Biochemist: The target is a lytic transglycosylase from Burkholderiales, possibly a single domain of it: MDASVFLALALACAPQVHTHTAHALVSVESAFNPWAIGVVGGALVRQPRHRAEALATARALQAAGWNFSVGLGQINVGNFERLGLTLDSAFEPCTNLTAMQSVLAECFDRARAPAATATATMTTTTPPPVDQTALRQALSCYYSGNFATGFRHGYVRKVVAAAGTASLVASRAIPPAQPKEKT

The starting minibinder has 63 residues: MSEKMLFYSAQLLIMAPKPGMSLEEIREYIEREIENIARREGLSEEEYEELMEFLEELMEELE

In silico complex, binder last:
């Protein structure tokens, strides 16, 4: 998808995520492909080329009981019920980005909790407005649901590196993004 | 292609082979899956040929 179209959607549909962070996350998750499908424990012969093929593929995966993630933010099917998503709505770019924001906000909440902080490598229990440690922990949580696997698998490093690639767009310090507590 | 046939063609995409398979190995795997679908769902000759056409287009795309 075109960069200007993505930025407009991110501002409209995920306003609580700094656009710099949203850009980095989506670049790593789907390469800005709104039809992207990631299969846990499997692979597709190729990615869907358009919405009709994406829906048919997702329906077939669901019928066969696969674990998979869809769209710009790679929203996992296990999150659909609590996010109010269907396969159809999850491929809508705006809806997917809103879901991405919700998952990331939940992960921010968890990263700031004392028990989660003790699990991750942290330097403080205070919840500052801009906390790069909590952001990185939230990215690991977004990837895997825990604060460790996203670091071990290199996911957090990949997203942070992609954010550096997008720095010309933001051209500033740490993004002021806030987790669920600000929604 | 009908929604039914789109669903079956999508199943062929999901039955993705292991990483590192050759194009010939991928073709053979998908041909076997087409035969399995045809038997399981009782596909007509026309429906079978439609999946075989999808396979040929897919193999050209992967080249």
């Amino acid at each position: 998808m075109d960069a200007s179209v993505f930025l407009a959607l991110a501002l409209a549909c995920a306003p609580q995520v700094h656009t710099h962070t949203a850009h980095a996350l989506v670049s790593v998750e789907s390469a800005f492909n709104p039809w992207a499908i990631g299969v846990v424990g499997g692979a597709l012969v190729r990615q869907p080329r358009h919405r009709a093929e994406a829906l048919a593929t997702a329906r077939a995966l669901q019928a066969a009981g696969w674990n998979f993630s869809v769209g710009l933010g790679q929203i996992n099917v296990g999150n659909f019920e609590r996010l109010g998503l269907t396969l159809d709505s999850a491929f809508e770019p705006c809806t997917n980005l809103t879901a991405m924001q919700s998952v990331l906000a939940e992960c921010f909440d968890r990263a700031r909790a004392p028990a989660a902080t003790a699990t991750a490598t942290m330097t403080t229990t205070t919840p500052p407005p801009v906390d790069q440690t909590a952001l990185r922990q939230a990215l690991s949580c977004y990837y895997s649901g825990n604060f460790a696997t996203g670091f071990r698998h290199g996911y957090v490093r990949k997203v942070v590196a992609a954010a550096g690639t997008a720095s010309l767009v933001a051209s500033r310090a740490i993004p002021p993004a806030q987790p669920k507590e600000k929604t | 292609m009908s929604e039914k046939m789109l669903f079956y063609s999508a199943q062929l995409l999901i039955m993705a082979p292991k990483p590192g398979m050759s194009l010939e190995e991928i073709r053979e795997y998908i041909e076997r899956e087409i035969e399995n679908i045809a038997r399981r769902e009782g596909l007509s000759e026309e429906e079978y040929e439609e999946l075989m056409e999808f396979l040929e287009e897919l193999m050209e795309e992967l080249e």

Where is the site?

Structural biologist: It spans target loop residues A43, L44, V45, R46 and R49 and helical residues A52, E53, A56, T57, A60, L61 and A64, a largely nonpolar surface with a few charges. All structures and binding effects here come from computation rather than experiment. Each mutant is built on the baseline, the best design so far, and compared with it.

Biochemist: What does L13Q/L58F/E61M do to the binder?

Structural biologist: It alters helices 1 and 3. The starting design has no reliable docked position, so its contacts are unknown. The mutant is a poorer predicted binder, and its placement is just as uncertain.

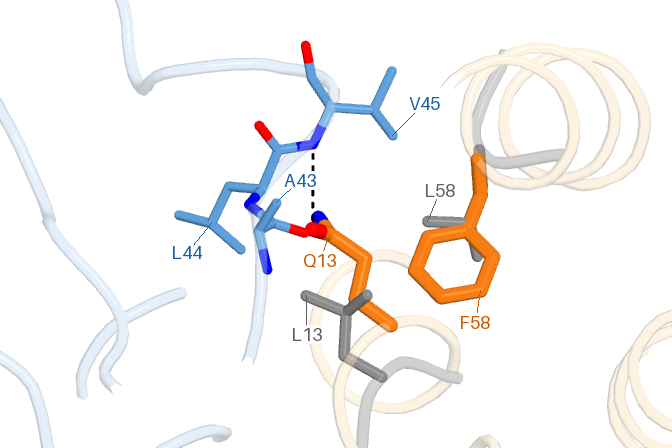
L13Q and L58F near target A43, L44 and V45, with the old binder laid onto the new pose; old side chains are gray, new ones orange and target residues blue. Throughout, dashed lines are the polar contacts of just the one model drawn; the text follows the consensus of the predictions, so the two can differ.

Biochemist: And L6V/F7I/A10G, which shrinks three side chains on helix 1?

Structural biologist: That is a predicted loss, again without a dependable pose. Glycine may weaken the helix, but the swaps cannot be separated.

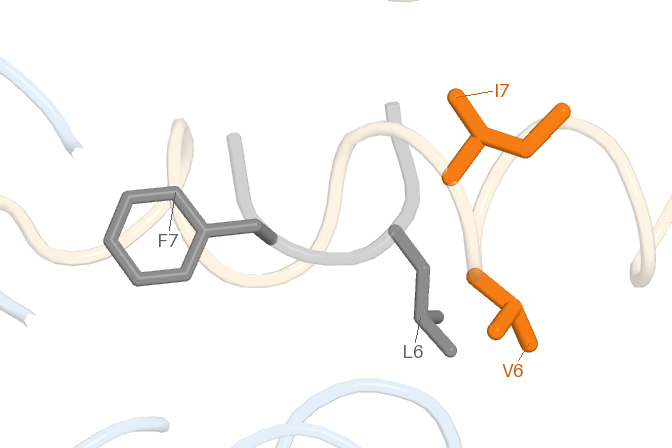
F7I and L6V, with no target residue near enough to draw.

Biochemist: What about I14V alone, on the same helix?

Structural biologist: Predicted binding is essentially unchanged, and the baseline stays. Valine is a slightly smaller branched side chain, but there are no trustworthy contacts to interpret.

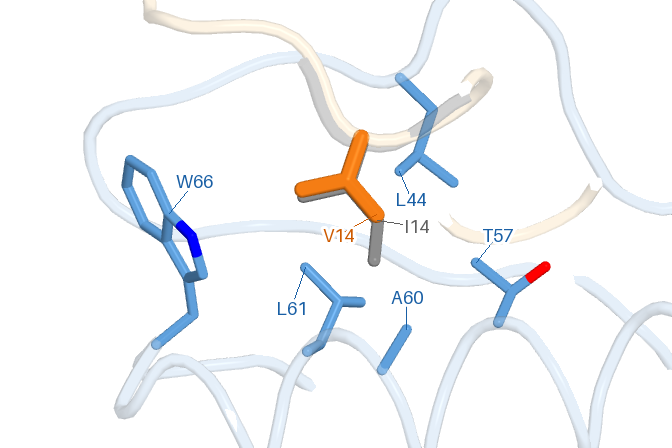
I14V beside target L44, T57, A60, L61 and W66.

Biochemist: How does L6F/Q11L/I14L fare?

Structural biologist: It makes helix 1 more hydrophobic and gives a poorer predicted binder. The docking remains unresolved, so the cause is unclear.

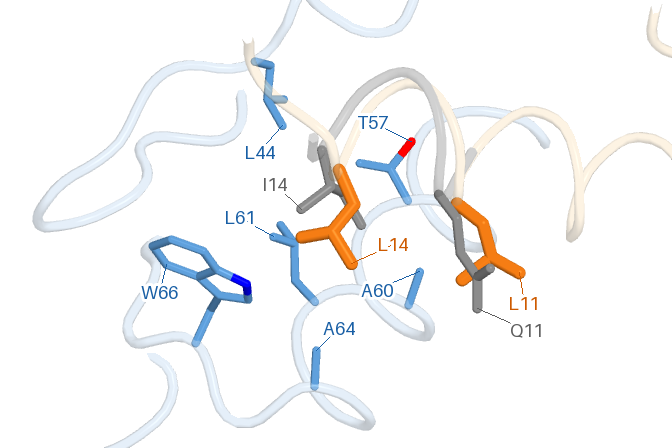
I14L and Q11L near target L44, A60, L61 and A64.

Biochemist: And enlarging helix 1 side chains with L6F/A10M/L13F?

Structural biologist: A predicted loss, with no settled pose. The extra bulk may fit badly, though no single swap can be blamed.

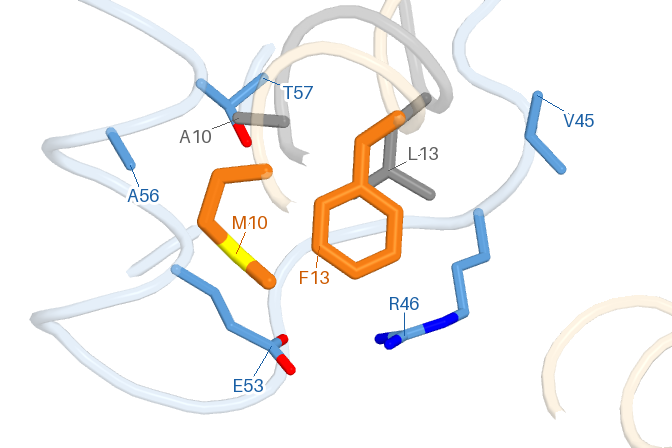
L13F and A10M near target V45, R46, E53, A56 and T57.

Biochemist: What happens with A16G, in the loop after helix 1?

Structural biologist: It is a better predicted binder and becomes the baseline. The binder now has a defined position, with G16 grazing target A43 and V45. Glycine's small size and backbone freedom probably help the two loops approach each other.

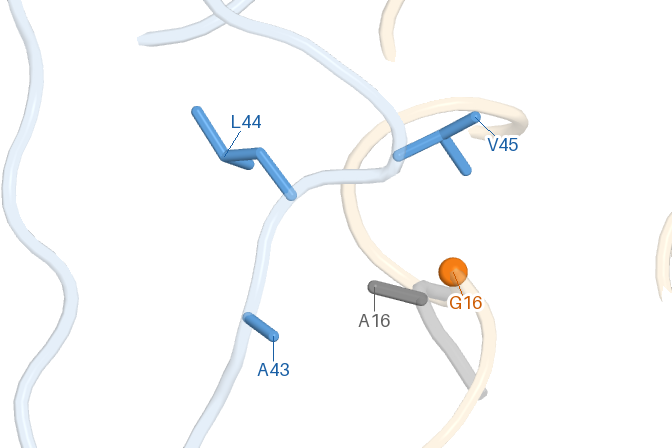
A16G beside target A43, L44 and V45.

Biochemist: What does A10G/L13G/E50M change?

Structural biologist: Binder A10 rests on target A56 and T57. Binder L13 lies against target E53 and forms a backbone hydrogen bond with V45, while E50, on helix 3, has no lasting contact. The predicted loss is large, and the pose becomes uncertain. The glycines probably cost both packing and helix stability.

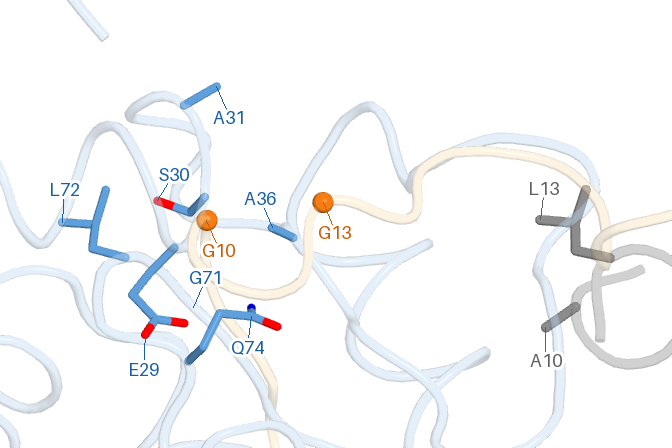
L13G and A10G laid onto the earlier pose, with target E29, S30, A31, A36, G71, L72 and Q74.

Biochemist: And E3Q/L13I/L58Q?

Structural biologist: Binder E3 has no stable partner, L13 meets target V45 and E53, and binder L58 leans on target V45 and R46. This is a much poorer predicted binder, with no reliable placement. Isoleucine's branching near the backbone may fit badly, or polar glutamine may spoil a nonpolar contact.

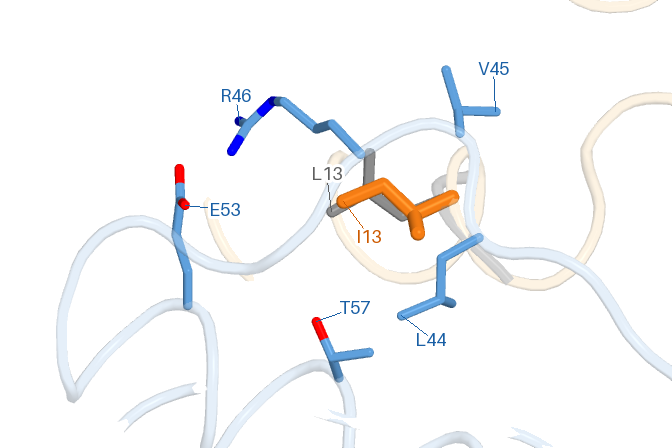
L13I among target L44, V45, R46, E53 and T57.

Biochemist: What about F7A/L13F/P17F?

Structural biologist: Besides L13, it replaces binder F7, which touches target R59 and A60, and loop residue P17, which touches target V45. A large predicted loss follows, and the docking is undefined. The new rings might crowd the target loop, but their effects are not isolated.

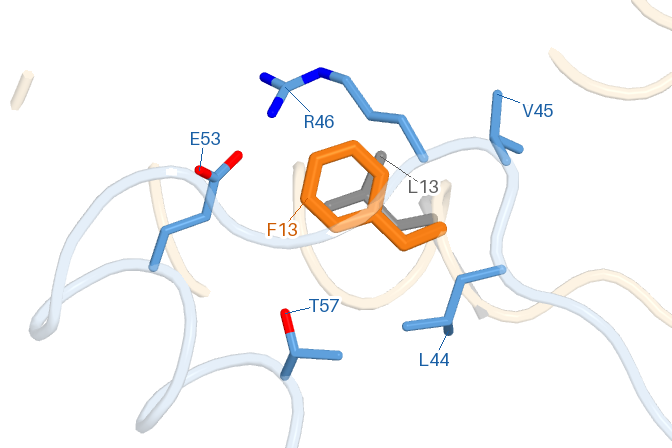
L13F among target L44, V45, R46, E53 and T57.

Biochemist: How does L6K/Q11E/G16H compare?

Structural biologist: Binder L6 covers target A52 and A56, Q11 brushes target A60, and G16 skims target A43 and V45. The mutant is a poorer predicted binder and lacks a clear pose. Charges may suit those alanines badly, and histidine may hinder the loop.

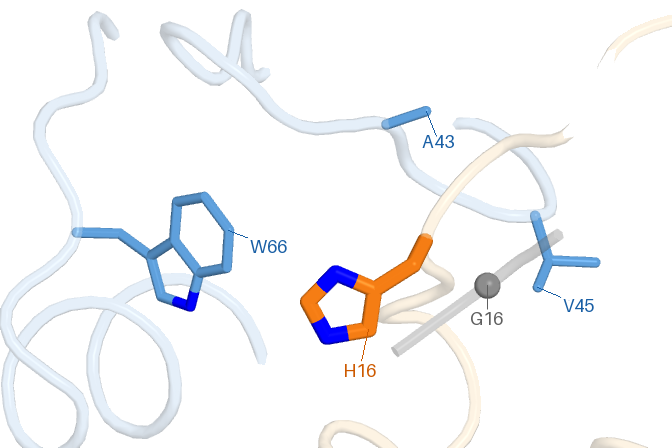
G16H laid onto the earlier pose, with target A43, V45 and W66.

Biochemist: And M21E/Y29R/N36E?

Structural biologist: Binder M21 sits in a loop, and Y29 and N36 on helix 2, none in steady contact with the target. The predicted gain is large, so these swaps join A16G in the baseline.

The new residues make no lasting contact either, but the interface shifts. Binder G16 gains a backbone hydrogen bond with target A43, L6 reaches target E53, and L13 reaches target T57. Binder F7 leaves target R59 and A60, and A10 leaves target T57. The added charges might favor a slightly different helix arrangement, though the contacts do not explain how or which swap matters.

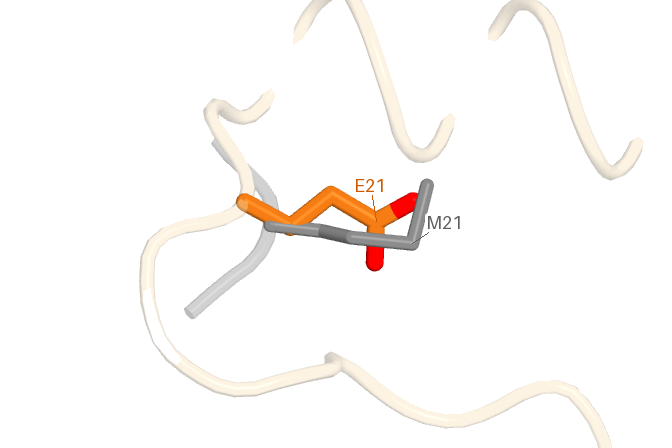
M21E, with the old binder laid onto the new pose and no target residue near enough to draw.

Biochemist: What does L13G/M15S/E63A do?

Structural biologist: Binder L13 now nestles against target R46, E53 and T57 and keeps its bond to V45. Binder M15 lightly touches target A43 and V45, and the terminal E63 has no steady partner. It is a much poorer predicted binder that cannot be placed reliably, plausibly because the leucine is gone.

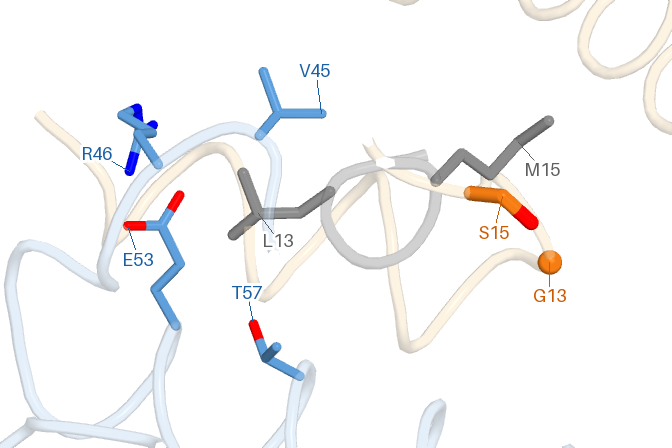
L13G and M15S laid onto the earlier pose, with target V45, R46, E53 and T57.

Biochemist: And L13G by itself, starting from those same contacts?

Structural biologist: Also a large predicted loss with no dependable pose, so this swap alone is sufficient. Glycine can still make backbone hydrogen bonds, which suggests that leucine's packing, or its support of the helix, holds that backbone in place.

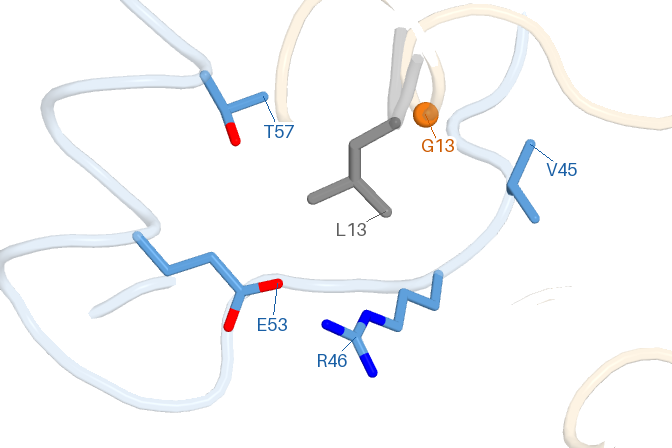
L13G beside target V45, R46, E53 and T57.

Biochemist: What about A10G/S44T/E57D?

Structural biologist: Binder A10 touches target A56, loop residue S44 has no regular contact, and E57 forms a salt bridge with target R49. The result is a much poorer predicted binder whose position is uncertain. Losing alanine's methyl group or shortening the acid could each contribute.

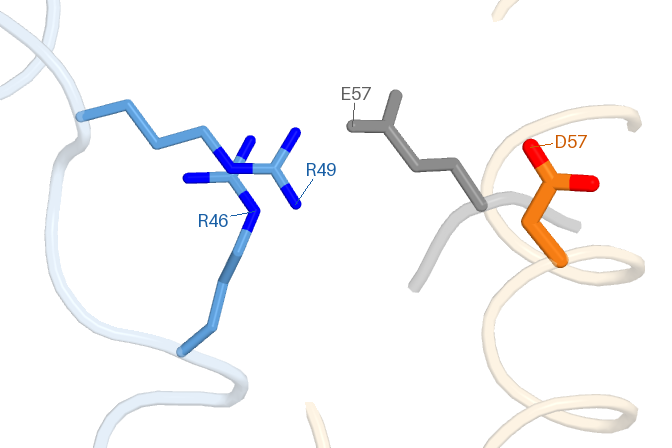
E57D laid onto the earlier pose, with target R46 and R49.

Biochemist: How does P17R/I30M/E61L turn out?

Structural biologist: Binder P17 grazes target A43, L44 and V45, and I30, on helix 2, grazes that same valine. Binder E61 lies along target R46 and pairs with R49. The predicted loss is large.

The new leucine still touches target R46 but cannot form the salt bridge. Binder R17 has no steady contact, and M30 still just reaches target V45. Binder F7 returns to target R59 and A60, while L6 leaves target E53 and A56. The missing charge pair is one plausible cause, an altered loop another.

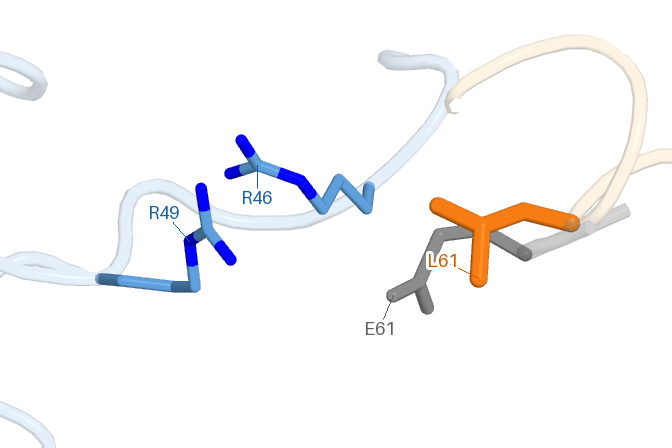
E61L beside target R46 and R49.

Biochemist: And S9A/G16A/E57D?

Structural biologist: Binder S9 has no stable contact, G16 bonds to the backbone of target A43, and E57 pairs with target R49. This is a much poorer predicted binder.

Binder A9 still has no partner, and A16 presses on target A43 and L44 without the hydrogen bond. Binder D57 forms salt bridges with target R46 and R49, L58 gains target R46, and L6 loses target A56. The methyl group at position 16 may keep the backbones apart, which fits the earlier A16G result, although the other swaps could contribute.

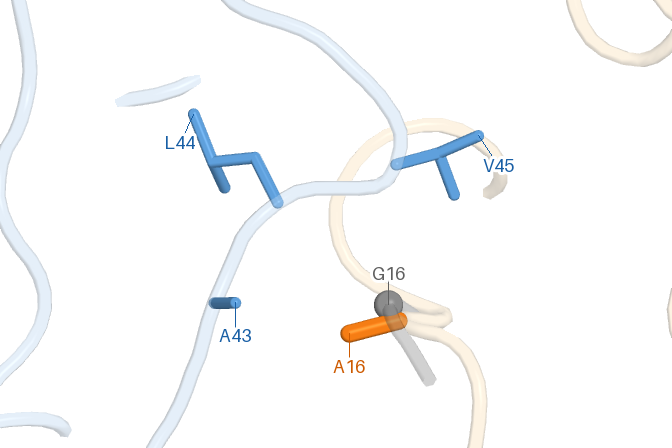
G16A beside target A43, L44 and V45.

Biochemist: What does I14M do?

Structural biologist: Binder I14 sits against target L44, A60 and L61. The swap brings a predicted loss. Methionine keeps target A60 and L61 but loses L44, while binder L58 picks up target R46. A compact, branched side chain probably fits this patch better. That agrees with the neutral I14V, though that mutant had no reliable pose.

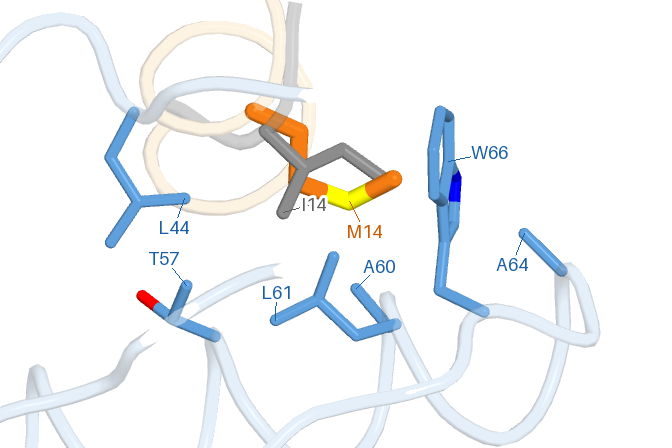
I14M among target L44, T57, A60, L61, A64 and W66.

Biochemist: Which design is best overall?

Structural biologist: The one carrying A16G/M21E/Y29R/N36E, a much better predicted binder than the start, with a confidently modelled interface: MSEKMLFYSAQLLIMGPKPGESLEEIRERIEREIEEIARREGLSEEEYEELMEFLEELMEELE

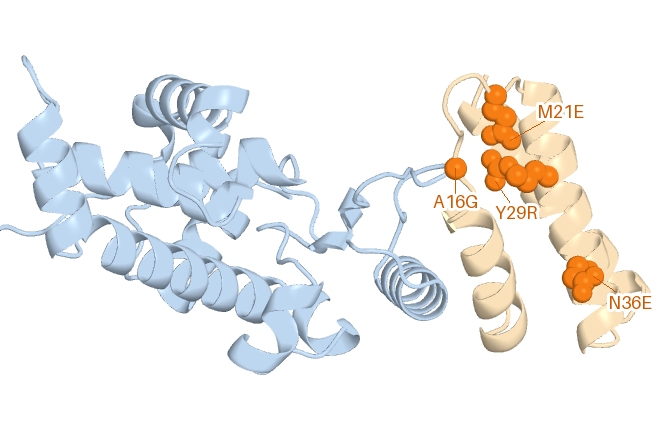
The whole final complex, with the target pale blue, the binder pale orange and side chains that differ from the start as orange spheres.

Biochemist: So what does this target want from a binder?

Structural biologist: The predictions favor a nonpolar face on helix 1: L6 over target A52, E53 and A56, a small A10 against target A56, and a branched I14 against target L44, A60 and L61. Binder L13 is central, fitting against target R46, E53 and T57 while its backbone bonds to V45. Glycine is preferred at binder position 16, where it bonds to the backbone of target A43.

On helix 3, the favored design places nonpolar L58 and L62 on target V45 and pairs acidic E57 and E61 with target R49. Away from the interface, binder E21, R29 and E36 are favored as a set.

The clearest things to avoid in the binder are glycine at 13, methionine at 14 and alanine at 16. Glycine at 10, other replacements at 6 or 13, and shortening or removing the acids at 57 and 61 also accompany predicted losses, but only in combination with other swaps.